# Fitting a minibinder to a bacterial helix-turn-helix protein

The binder covers a largely helical surface of a bacterial HTH cro/C1-type domain-containing protein. Aromatic and aliphatic side chains form a hydrophobic patch there, bordered by acidic and polar groups.

Target sequence: MTREIPLDTPGEILAEEWLGPMGITQYALAKAIDVPARRINEIVQGKRAITADTAVRLGAFFGVDPQSWMNLQTHYDTEQAREKLGDRLIQIRRNGVANESIASLR

Starting binder, 63 residues: MSEYEEYYKEKDELAELAKENGVDMSEQLEKAKEIIKKKGNPITAIMFLQYHKWMIEEEIKKQ

This is the structural model for those sequences.
Amino acid sequence: MTREIPLDTPGEILAEEWLGPMGITQYALAKAIDVPARRINEIVQGKRAITADTAVRLGAFFGVDPQSWMNLQTHYDTEQAREKLGDRLIQIRRNGVANESIASLR
Amino acid sequence: MSEYEEYYKEKDELAELAKENGVDMSEQLEKAKEIIKKKGNPITAIMFLQYHKWMIEEEIKKQ
Repeated sequence: MTREIPLDTPGEILAEEWLGPMGITQYALAKAIDVPARRINEIVQGKRAITADTAVRLGAFFGVDPQSWMNLQTHYDTEQAREKLGDRLIQIRRNGVANESIASLR
Repeated sequence: MSEYEEYYKEKDELAELAKENGVDMSEQLEKAKEIIKKKGNPITAIMFLQYHKWMIEEEIKKQ
């Protein structure tokens, strides 16, 4: 199923729900969590994923569980992959159903 | 724990912490619901609740 409204990237959420309302610039955030400003900029632009390293740094800065930043990224990535694969997933499921070796898993 | 189970846990924890400390978080609790509706999942709402819980905890430390 294709979403009619695109999911926000994790970077869009960082910018729109956190940085904007708090009045924190990307540069100020990068300095505060000790990463290159380009890393924050690329995340906000949707060009770079939030890694575990960045998630831990963001979690410490904002007072949220780093796992929540990783969940945001994982959710986005999984949904993007579903959209990209589309009908290929239907055929993959059919192949799995037809595969006798899979049924042997004990 | 499902993301929705985690959301309800965080919501209850913020509400309890706010009550114990005389802080009015009713607008924030309502905003968390609105975030779920807008984003279609609870993850950002969980983070929003965690942030406000942390803010109350930091204020307590100043006492």

The patch includes the target's Trp18, Met22, Phe62, Val64, Trp69 and Leu72, with Asp8, Glu16, Glu17 and Asp65 around it. The binder lays its third helix across this surface. Nothing here is measured: all structures and effects come from computational prediction.

Every replacement is made in the binder. Each variant is built from and compared with the reference, the best design so far, which is initially the starting binder.

## Variant 1: Q50E

Problem: State how Q50E alters the interaction between binder and target.

Solution: The predicted interaction is greatly diminished. In the reference, Gln50 of helix 3 rests against the target's Val64 and hydrogen-bonds to the backbone of Asp65. With glutamate, the binder cannot be placed reliably. Glutamate has a similar shape, but it lacks the amide hydrogen-bond donor and brings negative charge near Asp65; either could explain the loss.

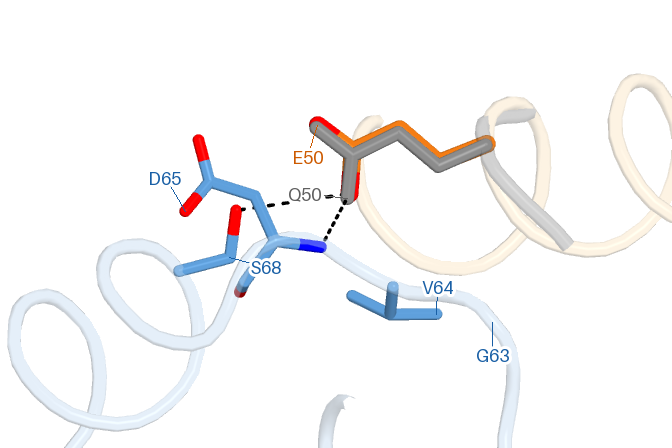
Q50E beside the target's Val64, Asp65 and Ser68, with the old side chain gray, the new one orange and target residues blue. Only one of the repeated predictions is pictured each time, with dashes for its possible hydrogen bonds; some don't hold up in repeat predictions, and the text doesn't count them.

## Variant 2: E3Y + N41H + T44V + Q50L

Problem: Evaluate the effect of E3Y + N41H + T44V + Q50L on affinity.

Solution: Predicted affinity falls steeply, and no dependable complex emerges. The binder's Glu3 has no lasting target contact, while Asn41 in the loop and Thr44 in helix 3 only graze the target. Leucine cannot make Gln50's hydrogen bond, so Q50L is a plausible cause, though it is not isolated.

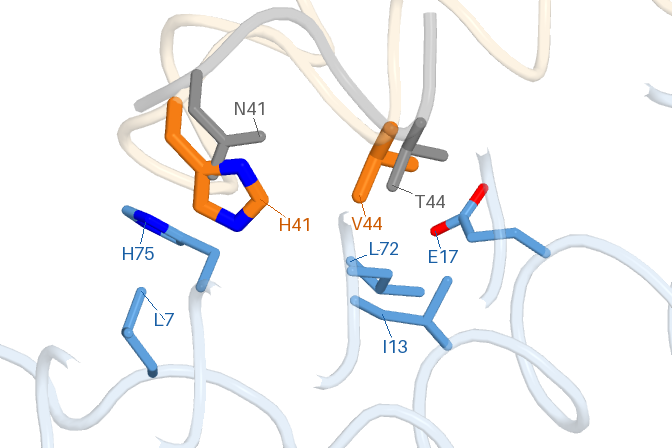
T44V and N41H near the target's Leu7, Ile13, Glu17, Leu72 and His75.

## Variant 3: I43E + F48G + Q50K + E57L

Problem: Which binds more tightly, I43E + F48G + Q50K + E57L or the reference?

Solution: The reference, by a wide predicted margin. Its Ile43 lies against the target's Asn71, Leu72 and His75, Phe48 brushes Trp18, and Glu57 makes no regular contact. The variant has no clear binding position. Charges replacing Ile43 and Gln50 may spoil their fit, and glycine may loosen helix 3.

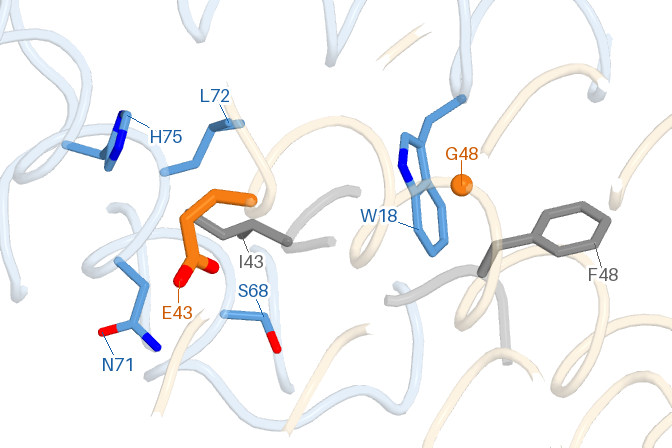
I43E and F48G with the target's Trp18, Asn71, Leu72 and His75.

## Variant 4: E3M + E6R + I43V + M47L

Problem: How would E3M + E6R + I43V + M47L change the interaction?

Solution: It is expected to weaken it severely, leaving the binder's placement uncertain. The binder's Met47 nestles among the target's Trp18, Val64, Ser68, Trp69 and Leu72. Branched leucine may fit there poorly, and valine reaches less far than Ile43. Any benefit from reversing the charge of Glu6, near the target's Asp65, fails to rescue the combination.

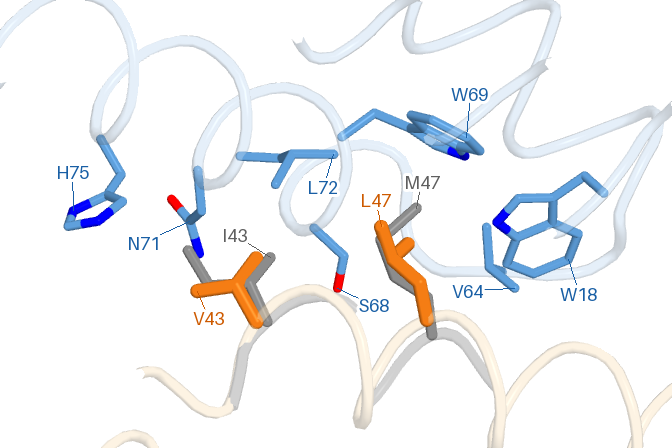
M47L and I43V against the target's Trp18, Val64, Trp69, Leu72 and His75.

## Variant 5: K39N + I43T

Problem: State how K39N + I43T alters the interaction.

Solution: The modelled interaction is much diminished, with no trustworthy arrangement of the chains. Lys39 of helix 2 forms salt bridges with the target's Asp8 and Glu17 and leans on the latter. Asparagine is shorter and uncharged, while threonine offers the target's Leu72 less hydrophobic surface than Ile43. Either change could be responsible.

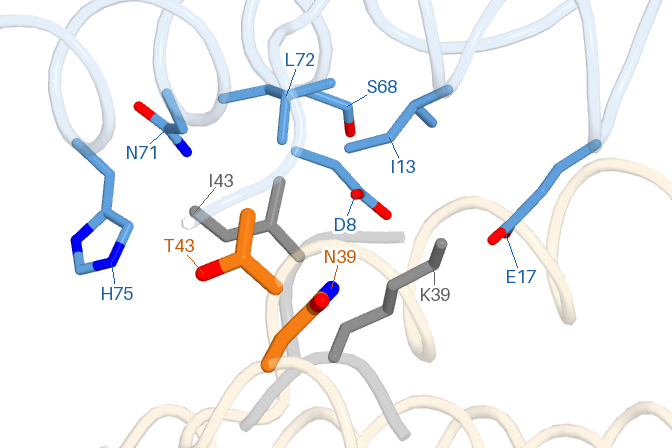
K39N and I43T with the target's Asp8, Glu17, Asn71, Leu72 and His75.

## Variant 6: E6K + M47R + Q50L + W54R

Problem: Evaluate the effect of E6K + M47R + Q50L + W54R on affinity.

Solution: Computed affinity drops sharply, and the binding position becomes unclear. The binder's Trp54 normally covers the target's Phe62 and Gly63. Arginines there and in place of Met47 would put charge on hydrophobic surface, while Leu50 forfeits a hydrogen bond. These costs probably outweigh any attraction between Lys6 and the target's Asp65.

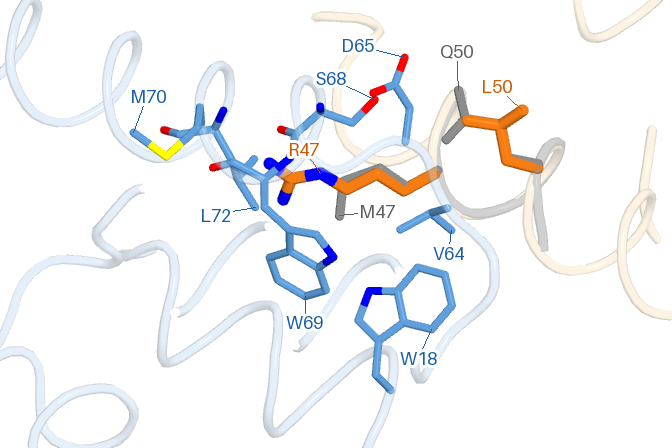
M47R and Q50L near the target's Trp18, Val64, Asp65 and Trp69, with the variant laid onto the reference's pose.

## Variant 7: I43E

Problem: Which binds more tightly, the I43E variant or the reference?

Solution: The reference is predicted to, by far. This replacement alone is enough to leave the complex unresolved. Ile43's nonpolar side chain sits against the target's Asn71, Leu72 and His75, where a carboxylate would probably be shielded from water without adequate compensation.

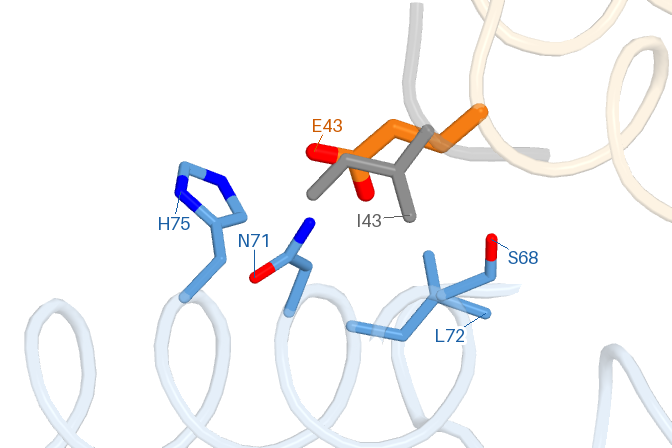
I43E beside the target's Asn71, Leu72 and His75.

## Variant 8: K39Y

Problem: How would K39Y change the interaction?

Solution: It is predicted to strengthen it greatly, and the variant becomes the reference. Lysine's salt bridges give way to a tyrosine that lies against the target's Asp8, Ile13 and Glu17 and hydrogen-bonds to Glu17. The ring's combination of broad surface and polar tip seems to suit this mixed site.

Nearby, the binder's Lys38 gains a salt bridge to the target's Glu16, Asn41 hydrogen-bonds to His75, and Thr44 settles against Ile13.

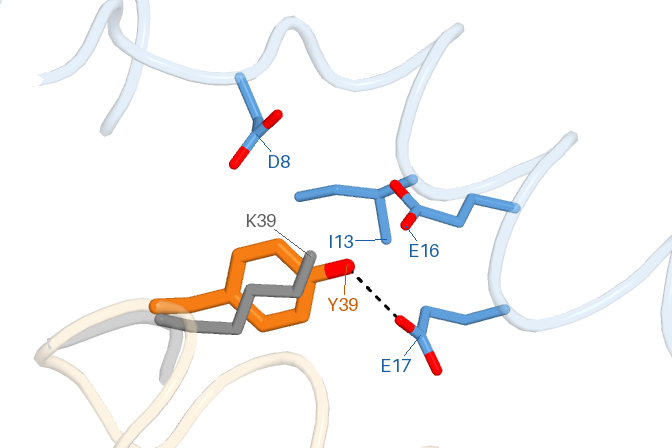
K39Y among the target's Asp8, Ile13, Glu16 and Glu17.

## Variant 9: I43G + W54Y

Problem: State how I43G + W54Y alters the interaction.

Solution: The predicted interaction is strongly diminished. Tyr54 keeps tryptophan's contacts with the target's Phe62 and Gly63, but Gly43 loses those of isoleucine with Asn71, Leu72 and His75. The salt bridge from the binder's Lys38 to the target's Glu16 also disappears. Removing the side chain at 43 is the likelier cause, although the smaller ring at 54 may contribute.

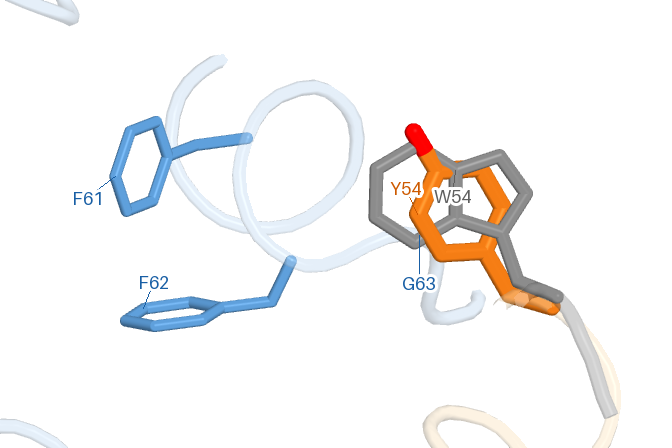
W54Y next to the target's Phe61, Phe62 and Gly63.

## Variant 10: E3R + Y39L + Q50A + Y51F

Problem: Evaluate the effect of E3R + Y39L + Q50A + Y51F on affinity.

Solution: Expected affinity decreases greatly, and no reliable placement is found. Leu39 and Ala50 cannot supply the side-chain hydrogen bonds to the target's Glu17 and Asp65 backbone, which may account for this. The other changes look milder: the binder's Glu3 only skims Asn71, and Phe51 retains the kind of ring that Tyr51 sets against Trp18 and Met22.

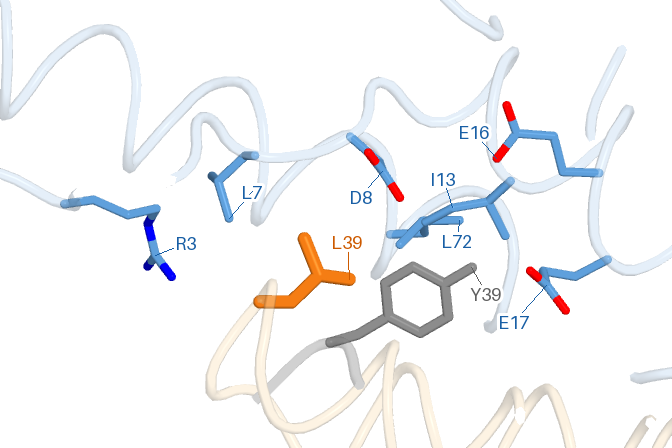
Y39L near the target's Asp8, Ile13 and Glu17.

## Variant 11: Y39H + Q50R

Problem: Which binds more tightly, Y39H + Q50R or the reference?

Solution: The prediction heavily favors the reference; the variant finds no convincing position. Histidine may be too short to reproduce Tyr39's contacts with the target's Asp8, Ile13 and Glu17. Arginine could attract Asp65, but Gln50 bonds to that residue's backbone, where geometry probably matters more than opposite charge.

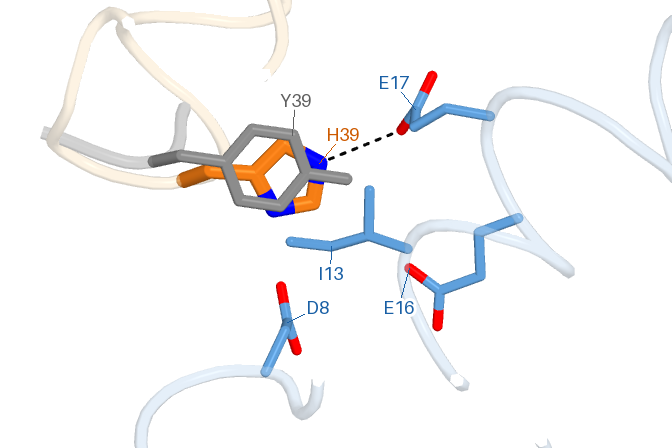
Y39H with the target's Asp8, Ile13, Glu16 and Glu17.

## Variant 12: K38E + M47Y + Q50I + W54F

Problem: How would K38E + M47Y + Q50I + W54F change the interaction?

Solution: It would weaken it markedly in the model, which no longer settles on a complex. Glu38 would face the target's Glu16 and Glu17 with like charge where lysine makes salt bridges. Tyrosine may crowd Met47's site, Ile50 lacks the amide, and Phe54 offers less surface than tryptophan. Their separate costs are unknown.

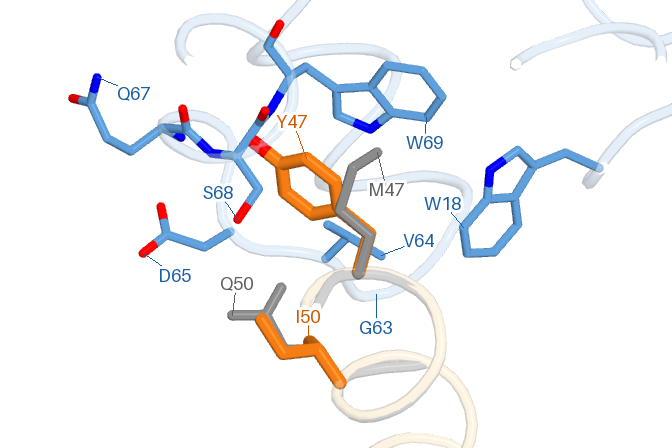
M47Y and Q50I by the target's Trp18, Val64, Asp65 and Trp69, with the variant superimposed on the reference's pose.

## Variant 13: E6P + I43Y + M47E + Y51D

Problem: State how E6P + I43Y + M47E + Y51D alters the interaction.

Solution: The computed interaction is drastically diminished, and the binder's position is undetermined. Acids replace Met47 and Tyr51, which both meet the target's Trp18 in the hydrophobic patch, and burying them is likely costly. Tyrosine may also be too bulky for Ile43's place, and proline may disrupt helix 1.

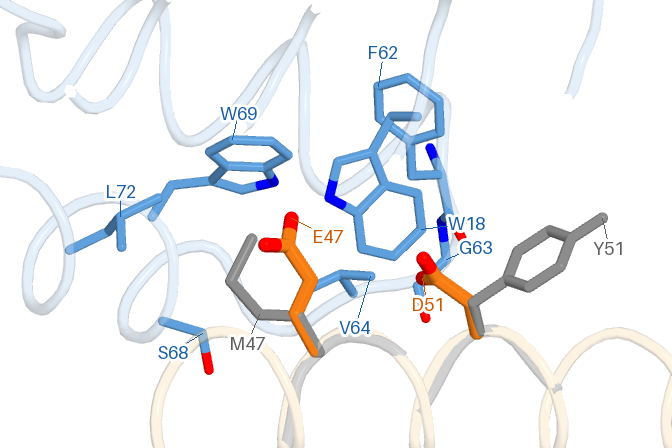
M47E and Y51D facing the target's Trp18, Phe62, Val64 and Trp69, with the variant overlaid on the reference's pose.

## Variant 14: E6W + I35L

Problem: Evaluate the effect of E6W + I35L on affinity.

Solution: Predicted affinity increases, and this variant becomes the reference. In helix 1, Trp6 rests on the target's Asp65, replacing a like-charged neighbor. In helix 2, Leu35 reaches Glu17, which isoleucine does not steadily contact. Relieved repulsion and added surface may both help, but neither replacement is tested alone.

The binder's Lys31 also gains a salt bridge to Glu17, while Asn41 and Thr44 lose their close packing against His75 and Ile13, respectively.

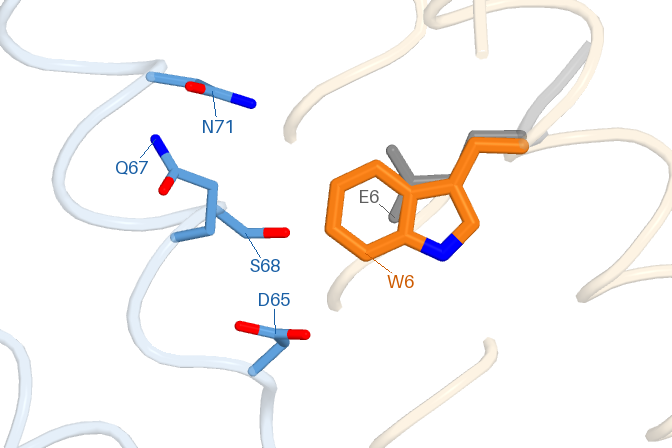
E6W alongside the target's Asp65, Gln67, Ser68 and Asn71.

## Variant 15: E16K

Problem: Which binds more tightly, the E16K variant or the reference?

Solution: Neither; they look about equivalent in the prediction, so the reference stays. The binder's position 16, in helix 1, makes no sustained target contact as glutamate or lysine. It is presumably too remote for the charge reversal to matter.

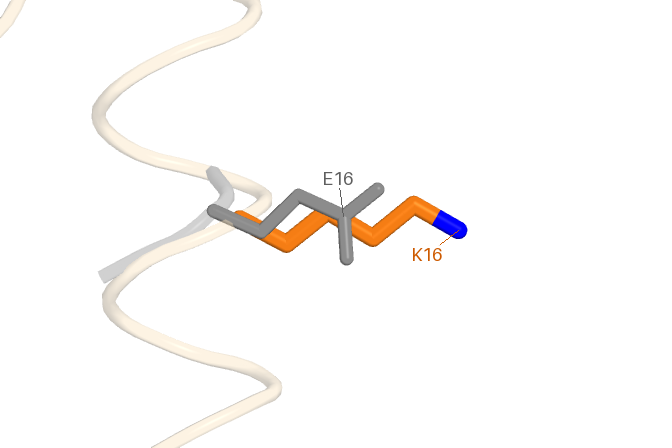
E16K, with no target residue close enough to be drawn.

## Variant 16: Y8E + K19E

Problem: How would Y8E + K19E change the interaction?

Solution: It is predicted to change little, and the reference is kept. Both positions lie in the binder's first helix and have no steady hold on the target before or after, which probably explains why the added negative charge is tolerated.

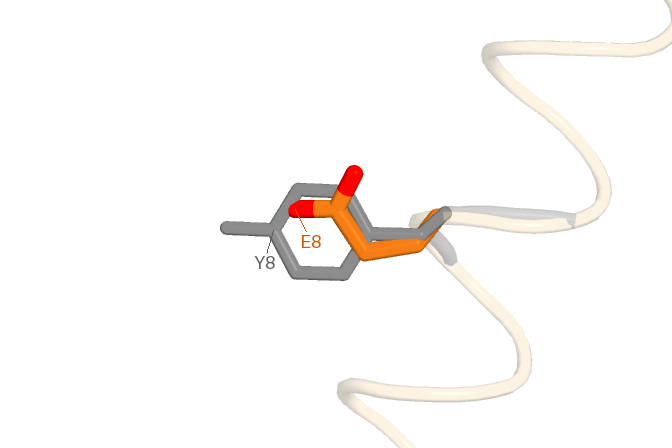
Y8E, with no target residue near enough to show.

## Variant 17: E16K + I46L + F48Y + Y51F

Problem: State how E16K + I46L + F48Y + Y51F alters the interaction.

Solution: The predicted interaction is enhanced, and all four replacements are kept. Like their predecessors, the binder's Lys16 stays clear of the target, Leu46 grazes Ser68, Tyr48 grazes Trp18, and Phe51 lies against Trp18 and Met22. These contacts do not explain the gain. E16K alone makes little difference, which points toward helix 3. Losing the hydroxyl at 51 may suit its hydrophobic neighbors, but that effect is not isolated.

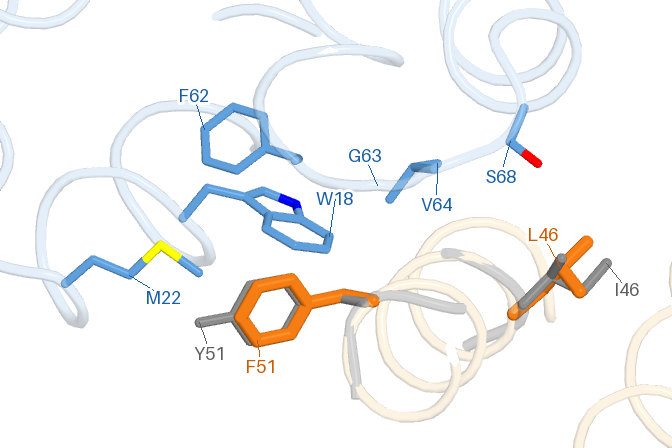
Y51F and I46L with the target's Trp18, Met22, Phe62 and Ser68.

## The overall best design

Variant 17 is the best design, carrying E6W + E16K + I35L + K39Y + I46L + F48Y + Y51F. It has a confidently modelled interface and is predicted to bind far better than the starting binder.

Final sequence: MSEYEWYYKEKDELAKLAKENGVDMSEQLEKAKELIKKYGNPITALMYLQFHKWMIEEEIKKQ

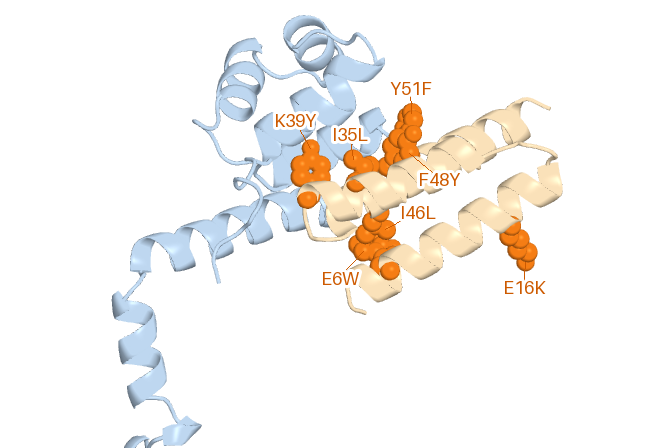
The whole final complex, with the target pale blue, the binder pale orange and side chains that differ from the start as orange spheres.

## What this target wants from a binder

The predictions favor a hydrophobic face on helix 3: Ile43 against the target's Leu72, flexible Met47 among Trp18, Val64 and Trp69, an aromatic ring at 51 against Trp18 and Met22, and Trp54 over Phe62. Alongside them, Gln50 supplies a neutral amide that hydrogen-bonds to the Asp65 backbone and, in the final design, to Ser68. Every variant altering 43, 47, 50 or 54 fares much worse, though only I43E and Q50E are tested singly.

At the acidic rim, the clearest predicted gain comes from Tyr39, which combines packing with a hydrogen bond to the target's Glu17. The binder's Lys38 provides salt bridges beside it, and Trp6 and Leu35 are favored as a pair.

The predictions argue against charge on the hydrophobic patch, acids at binder positions 38 or 50, and reshaping the central side chains, even conservatively. The changes tried at binder positions 8, 16 and 19, away from the interface, have little computed effect.